User: The target is the three-Cys-motif partner protein TcmP from Chloroflexota.

Target sequence: MRSSGPWVAEKLDYLQRYLSAFTIGMRKRWPVMHYIDLFSGPGKCQDKGTGTVHLGSPLIALAASHPFTRYFFVDLDSKNIDALERRCCASTVAERVILRAEDANTAVNHIVEYIRASERENGRSLNLAFLDPTGLQLQWQTVAMLSRVPRMDMIIYYPDLGLRWNMKQLVHKPNDTAVDLFFGGRAWRQIYLHWQSSHSGTGIHRLLIDHYKSNLAKLGYKYQGHGNTGDEPLIRNTRRGPLYRLMFFSKHPLGLEIWNSITSRDVYGQKRMPLS

Starting minibinder: MKIEDFDTEEAKEIFRSYKRNLGHILTDAQLFDAGVDEYERRHGVSGLPDDDKFLVAFLAAFNAVMAEN

Co-folded model of the target and the binder:
């Protein structure tokens, strides 16, 4: 069982709501649908604050209102994959699960190859990747590889805390660092150094989030959401600070529209605004 | 029908009725389909969810109802 921080319940609630709307709404247009979880964990996690046990993302996906055609669950730790396999056995769609105990940045190549082969044989697919690393483990090359699949929507956990604690130490390193691999290059260093030289004590995290979002836009991901209404969240002395932890990316507007629909109940309860 | 003609509150009432009366028998996907079919029958139309804006409007109404206790 994985121990987790205080925001896990909110993150998993967004995932559950999105998966319900996504599978219900898309199933008639997309008979082939894949779910990809590159940092899946053992299938259950415990909230440190309350001791409450939650279903992890792979089990939430297996319980979705309409099943995916195939599920890819990846975790580096073989003990996690062993536990997850046992928990998957209770699912009515267990035979649709492919488990891999390996590095996500390697496993992604096999997954993309499978999806491309499936598309040649069975026609186009709709694909959803849930990318929730426990640090700086998600490399840009993995995101870029997934983006080569024509219809690949992504939910990405932005590792704000991991970046925050490592940037100063790593910005001057001569070799590639985990932060370089996360952003897909060294441009973040120039952003950091310019911010530092401006003597501003604010804004570096927004600048880097915008850099990451810009890199995704260059791959065609112009439809981008956040975990709170889709706009810039209010950052205050409340427990809402890291609301950019869970981001949504699509090359197509419908995925984002569905994401926004699960985060904005006032729009749908009032007839005053066009849904455009 | 145009999207500005979509009646969100009517859609919610239809979904509530189906959830209340059939929620113990039908899957969420089946409840969604049944509610969409009833909305379309009342308005003399078909195929509304083929349009992305209507699909999103129906999903939003449905998810709001399914979140109610």
């Amino acid at each position: 069982m994985r121990s987790s921080g205080p925001w896990v319940a909110e993150k998993l609630d967004y995932l559950q709501r999105y998966l319900s709307a996504f599978t219900i709404g898309m199933r008639k247009r997309w008979p082939v649908m894949h779910y990809i979880d590159l940092f899946s964990g053992p299938g259950k996690c415990q909230d440190k604050g309350t001791g409450t046990v939650h279903l992890g993302s792979p089990l939430i996906a297996l319980a979705a209102s309409h099943p995916f055609t195939r599920y890819f669950f990846v975790d580096l730790d073989s003990k996690n994959i062993d536990a997850l396999e046992r928990r998957c056995c209770a699912s009515t769609v267990a035979e649709r699960v492919i488990l891999r105990a390996e590095d996500a940045n390697t496993a992604v190549n096999h997954i993309v190859e499978y999806i491309r082969a499936s598309e040649r044989e069975n026609g186009r697919s709709l694909n959803l990747a849930f990318l929730d690393p426990t640090g700086l483990q998600l490399q840009w090359q993995t995101v870029a590889m997934l983006s080569r699949v024509p219809r690949m929507d992504m939910i990405i956990y932005y590792p704000d805390l991991g970046l925050r604690w490592n940037m100063k130490q790593l910005v001057h390193k001569p070799n590639d660092t985990a932060v370089d691999l996360f952003f897909g290059g060294r441009a973040w260093r120039q952003i950091y150094l310019h911010w530092q030289s401006s003597h501003s004590g604010t804004g570096i995290h927004r600048l880097l989030i915008d850099h990451y979002k810009s890199n995704l836009a260059k791959l065609g991901y112009k439809y981008q959401g956040h975990g709170n209404t889709g706009d810039e969240p209010l950052i205050r002395n409340t427990r809402r600070g890291p609301l950019y932890r869970l981001m949504f990316f699509s090359k197509h507007p419908l995925g984002l529209e569905i994401w926004n629909s699960i985060t904005s109940r006032d729009v749908y309860g009032q007839k005053r605004m066009p849904l455009s | 029908m145009k999207i500005e003609d979509f009646d969100t509150e009517e859609a919610k009432e239809i979904f509530r009725s189906y959830k209340r009366n059939l929620g113990h028998i039908l899957t969420d996907a089946q409840l969604f389909d049944a509610g969409v079919d009833e909305y379309e029958r009342r308005h003399g139309v078909s195929g509304l969810p083929d349009d992305d804006k209507f699909l999103v409007a129906f999903l939003a109404a449905f998810n709001a109802v399914m979140a109610e206790n």

All structures and outcomes here come from a prediction model, and real binding may differ.

What happens in the first round, with T to R at position 8 and L to H at position 59 of the binder?

Expert: Predicted affinity is far lower, and the model cannot place the binder reliably. T8 has no stable contact in the parent sequence, whereas L59, in helix 3, rests against the target's I24, G25 and I258. A polar histidine probably suits that hydrophobic patch poorly, though the two mutations are not tested separately.

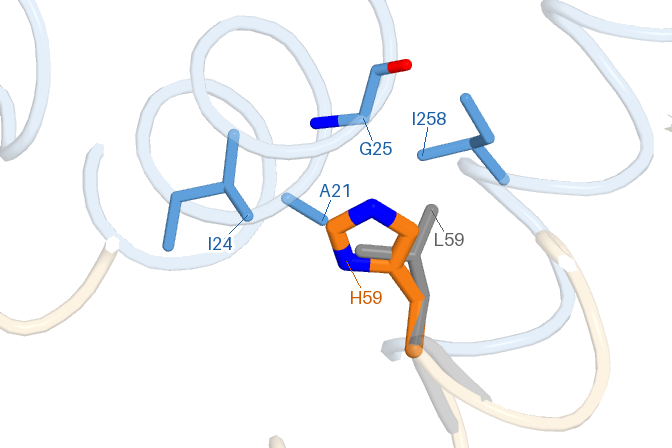
L to H at position 59, overlaid on the parent's pose near A21, I24, G25 and I258, with the old side chain gray, the new one orange and target residues blue. These views use one predicted model apiece and draw its polar contacts as dashes; the text follows the consensus of the predictions, so the two can differ.

User: What about A to Q at position 29 with K to H at position 53?

Expert: The pair scores far below the parent sequence, leaving the binding position uncertain. A29, in helix 2, lies against the target's R27 and makes a backbone hydrogen bond with it, while K53 has no lasting partner. Glutamine may be too large for so close an approach, making it the likelier cause.

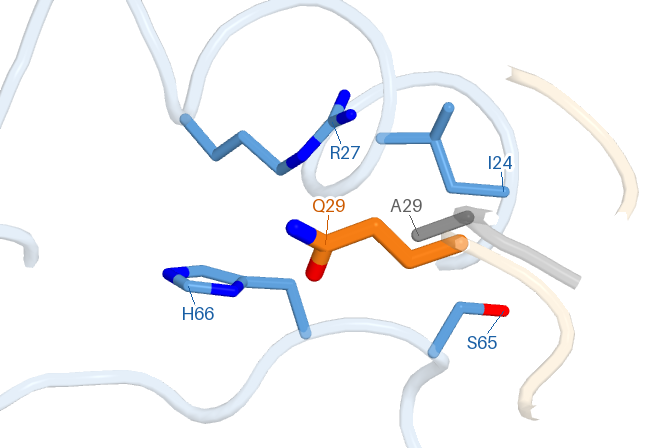
A to Q at position 29, with the target's I24, R27, S65 and H66.

User: And D to R at position 52 alone?

Expert: It is predicted to impair binding severely, and no dependable complex emerges. D52, in helix 3, forms a salt bridge with the target's R29 and touches L254. Arginine reverses the charge, presumably turning that attraction into repulsion.

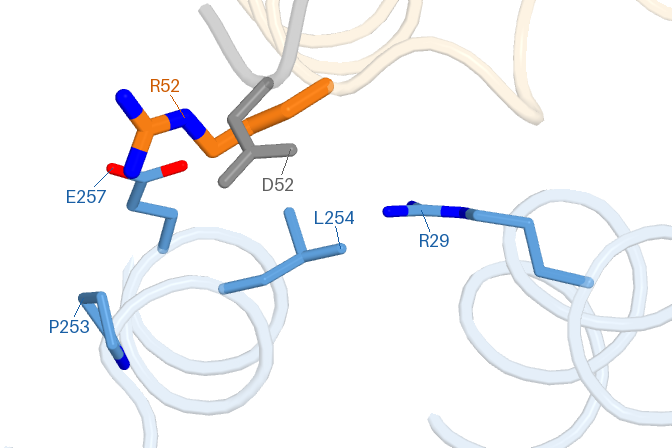
D to R at position 52, with the target's R29, P253, L254 and E257.

User: How do G to D at position 47 and A to K at position 60 fare?

Expert: Predicted affinity is about the same, so neither is kept. Loop position 47 makes no consistent contact with either side chain. In helix 3, A60 only grazes the target's S261, and lysine merely brushes S261 and S264.

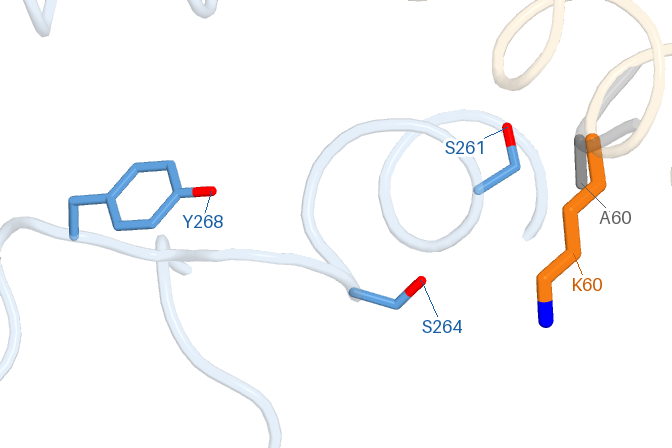
A to K at position 60, with the target's S261, S264 and Y268.

User: Next is D to Y at position 50 with L to N at position 59.

Expert: This is strongly disfavored by the calculation, which finds no reliable placement. In the parent sequence, loop residue D50 makes a backbone hydrogen bond with the target's R29. Tyrosine could disturb that loop, but this is also a second polar replacement for L59, again suggesting that the patch around the target's I24 needs a hydrophobic partner.

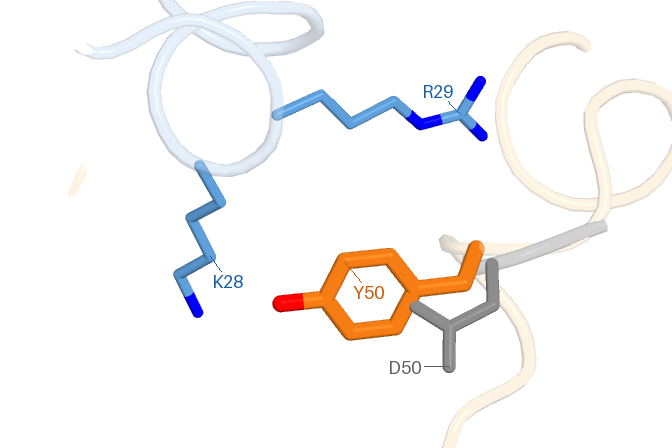
D to Y at position 50, overlaid on the parent's pose beside the target's K28 and R29.

User: What does D to S at position 50 do, alongside K to Y at position 53?

Expert: The variant scores level with the parent sequence and is not adopted. S50 keeps the backbone hydrogen bond with the target's R29, so the acidic side chain seems dispensable. Y53, in helix 3, gains a contact with the target's L275, without any net benefit.

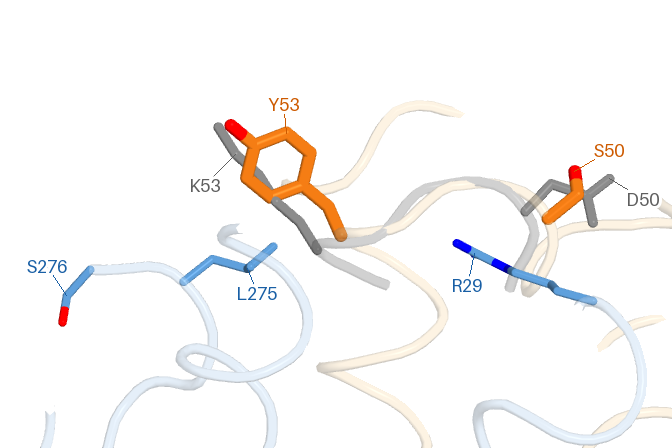
D to S at position 50 and K to Y at position 53, with the target's R29, L275 and S276.

User: And K to R at position 53?

Expert: It is expected to make little difference, and the parent sequence stays. Both residues are positive, and neither engages the target steadily. This tolerance further points to glutamine at position 29 as the trouble in round two.

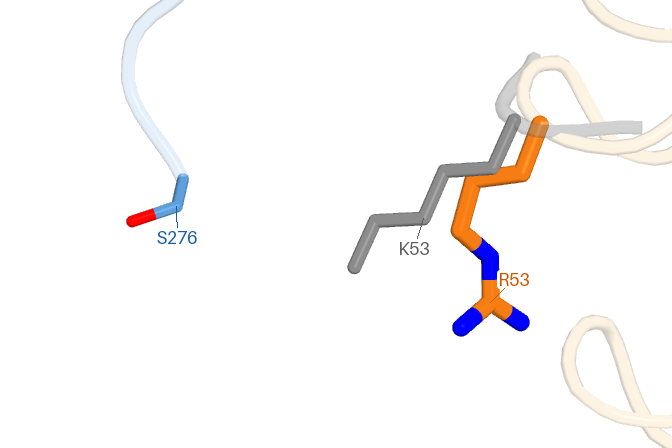
K to R at position 53, with the target's S276.

User: What about K to L at position 12 with A to K at position 60?

Expert: Predicted affinity is higher, and this becomes the parent sequence. In helix 1, where K12 had no regular partner, L12 meets the target's V267. K60 goes beyond alanine's faint touch on S261, lying against V267 and hydrogen bonding to the backbone of D266. Since K60 brought no gain alongside D47, leucine may help bring this part of the target within reach.

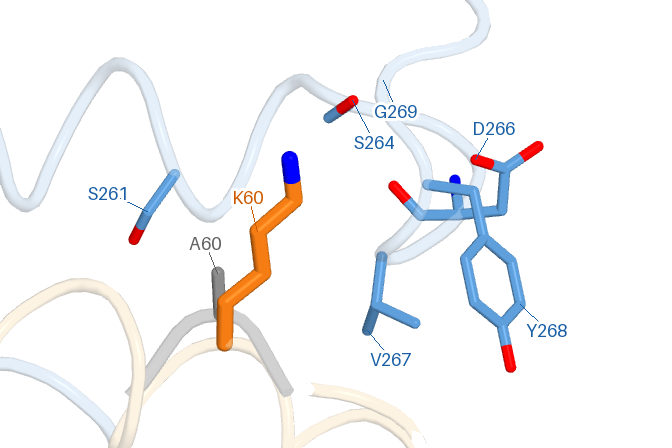
A to K at position 60, with the target's S261, S264, D266, V267, Y268 and G269.

User: How does D to E at position 52 compare with this new parent?

Expert: It scores far below it. Glutamate still touches the target's L254 and no longer crowds the like-charged E257, but the salt bridge with R29 is gone. One extra methylene apparently misplaces the carboxylate, so length seems to matter as well as charge.

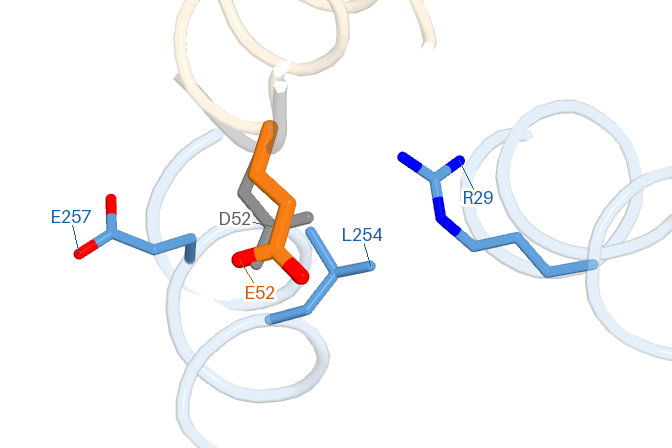
D to E at position 52, with the target's R29, L254 and E257.

User: What follows from E to V at position 9?

Expert: Predicted affinity hardly moves, so E9 stays. This helix 1 glutamate hydrogen bonds to the target's Y268, while valine makes no persistent contact. That bond probably contributes little.

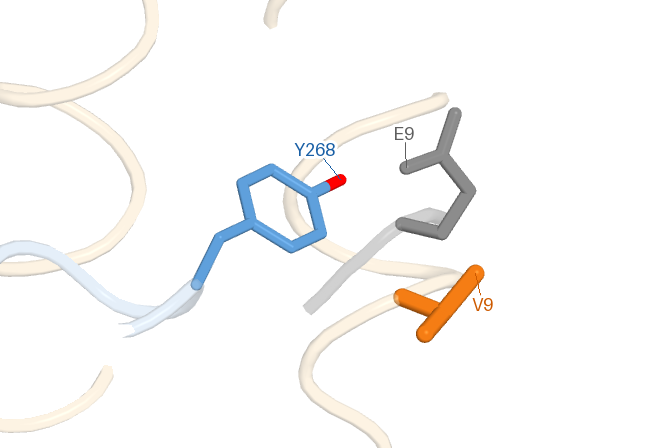
E to V at position 9, with the target's Y268.

User: And D to Y at position 52 with K to R at position 60?

Expert: Together they are expected to hurt badly. Y52 lies against the target's L254 and E257 but cannot form the salt bridge with R29. R60 touches S261 and V267 but loses the hydrogen bond to D266. Either loss could contribute, though the earlier replacements of D52 suggest that the missing bridge would be enough.

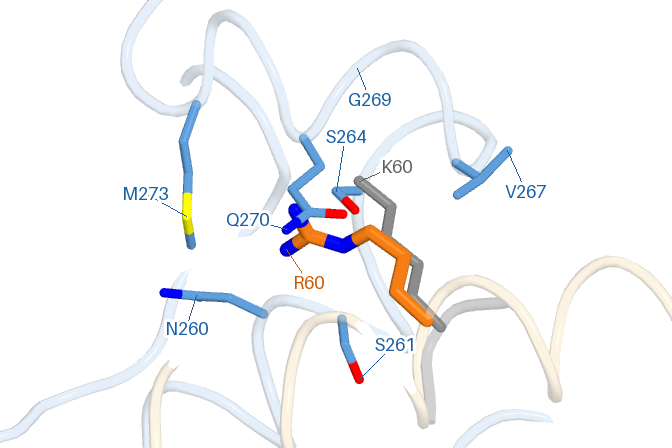
K to R at position 60, with nearby target residues including S261, S264 and V267.

User: What if K goes back to A at position 60?

Expert: The reversal is disfavored by the calculation. Alanine gives up the hydrogen bond to the target's D266 backbone and the contact with V267, only skimming S261. With L12 present, lysine therefore contributes, probably through its long reach and terminal amine, and it stays.

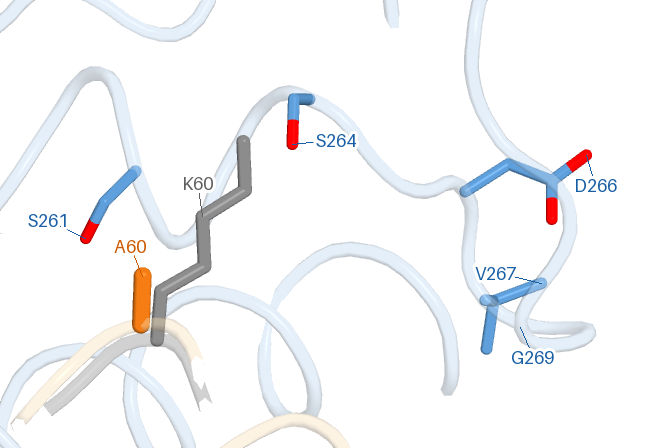
K to A at position 60, with the target's S261, S264, D266, V267 and G269.

User: How about N to M at position 63?

Expert: This mutation is predicted to improve binding and joins L12 and K60 in the parent sequence. N63, in helix 3, hardly reaches the target's S20 and A21, whereas methionine settles against both. Its longer, flexible, nonpolar side chain plausibly fills the space over these small residues and extends the neighboring hydrophobic patch.

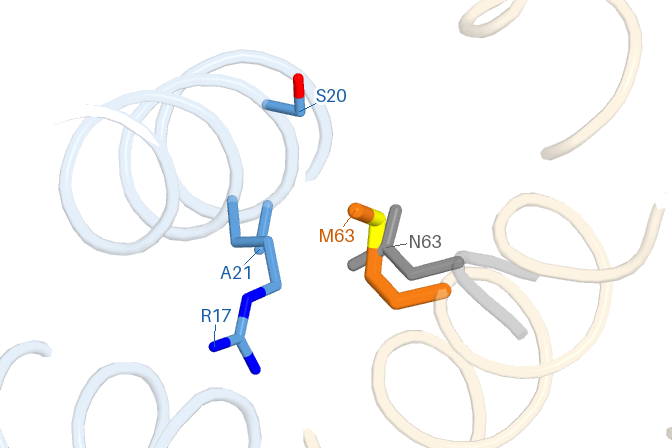
N to M at position 63, with the target's R17, S20 and A21.

User: What happens with D to Q at position 33 and M to N at position 63?

Expert: Predicted affinity is much lower, with no trustworthy arrangement of the complex. D33, in helix 2, forms salt bridges with the target's R27 and K28, which neutral glutamine cannot replace. Asparagine also removes the methionine that covers S20 and A21, but the previous parent sequence docked with N63, so the collapse points mainly to losing D33.

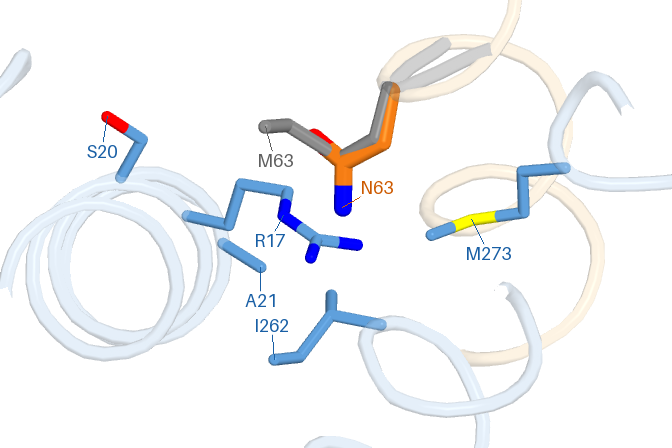
M to N at position 63, overlaid on the parent's pose near target residues including R17, S20 and A21.

User: And F to L at position 32?

Expert: Leucine scores far below phenylalanine. It still touches the target's I24 from helix 2, but the binder's L59 and F62 both lose their contacts with that residue. The larger aromatic ring seems to hold this hydrophobic cluster in shape, so F32 stays.

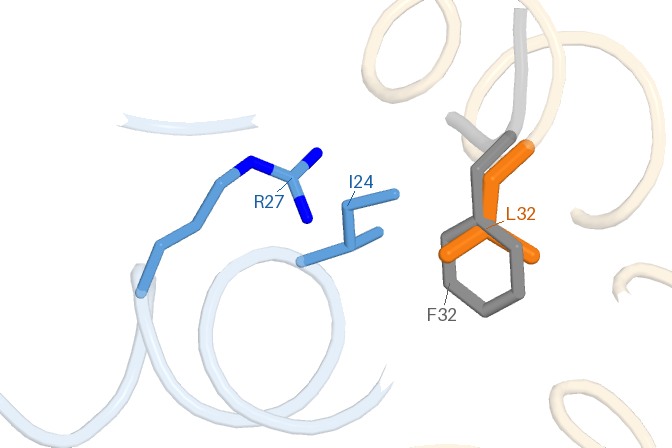
F to L at position 32, with the target's I24 and R27.

User: Which design is best overall, and what does this target want from a binder?

Expert: The best carries K to L at position 12, A to K at position 60 and N to M at position 63. Its predicted affinity is far higher than the starting design's, and its interface is modelled with confidence.

Final sequence: MKIEDFDTEEALEIFRSYKRNLGHILTDAQLFDAGVDEYERRHGVSGLPDDDKFLVAFLKAFMAVMAEN

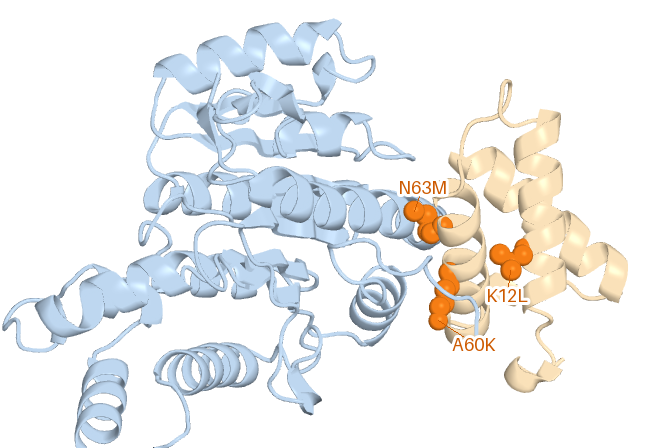
The final complex, with the target pale blue, the binder pale orange and side chains that differ from the start as orange spheres.

The predictions favor a hydrophobic cluster of binder residues F32, L59 and F62 around the target's I24, extended by M63 over S20 and A21. They also favor aspartates facing the target's positive residues: D33 for R27 and K28, and D52 for R29. A small residue at position 29 probably suits the close approach to R27.

Lysine is favored at position 60 when paired with L12, although its partners are less certain: in the final model it rests on the target's S261 and L275, and neither residue keeps its contact with V267. Binder positions 9, 47, 50 and 53 tolerate some substitutions without gain.

The calculations argue against changing D52, even to glutamate, neutralizing D33, shrinking F32 to leucine and, on evidence from paired mutations only, putting a polar residue at position 59.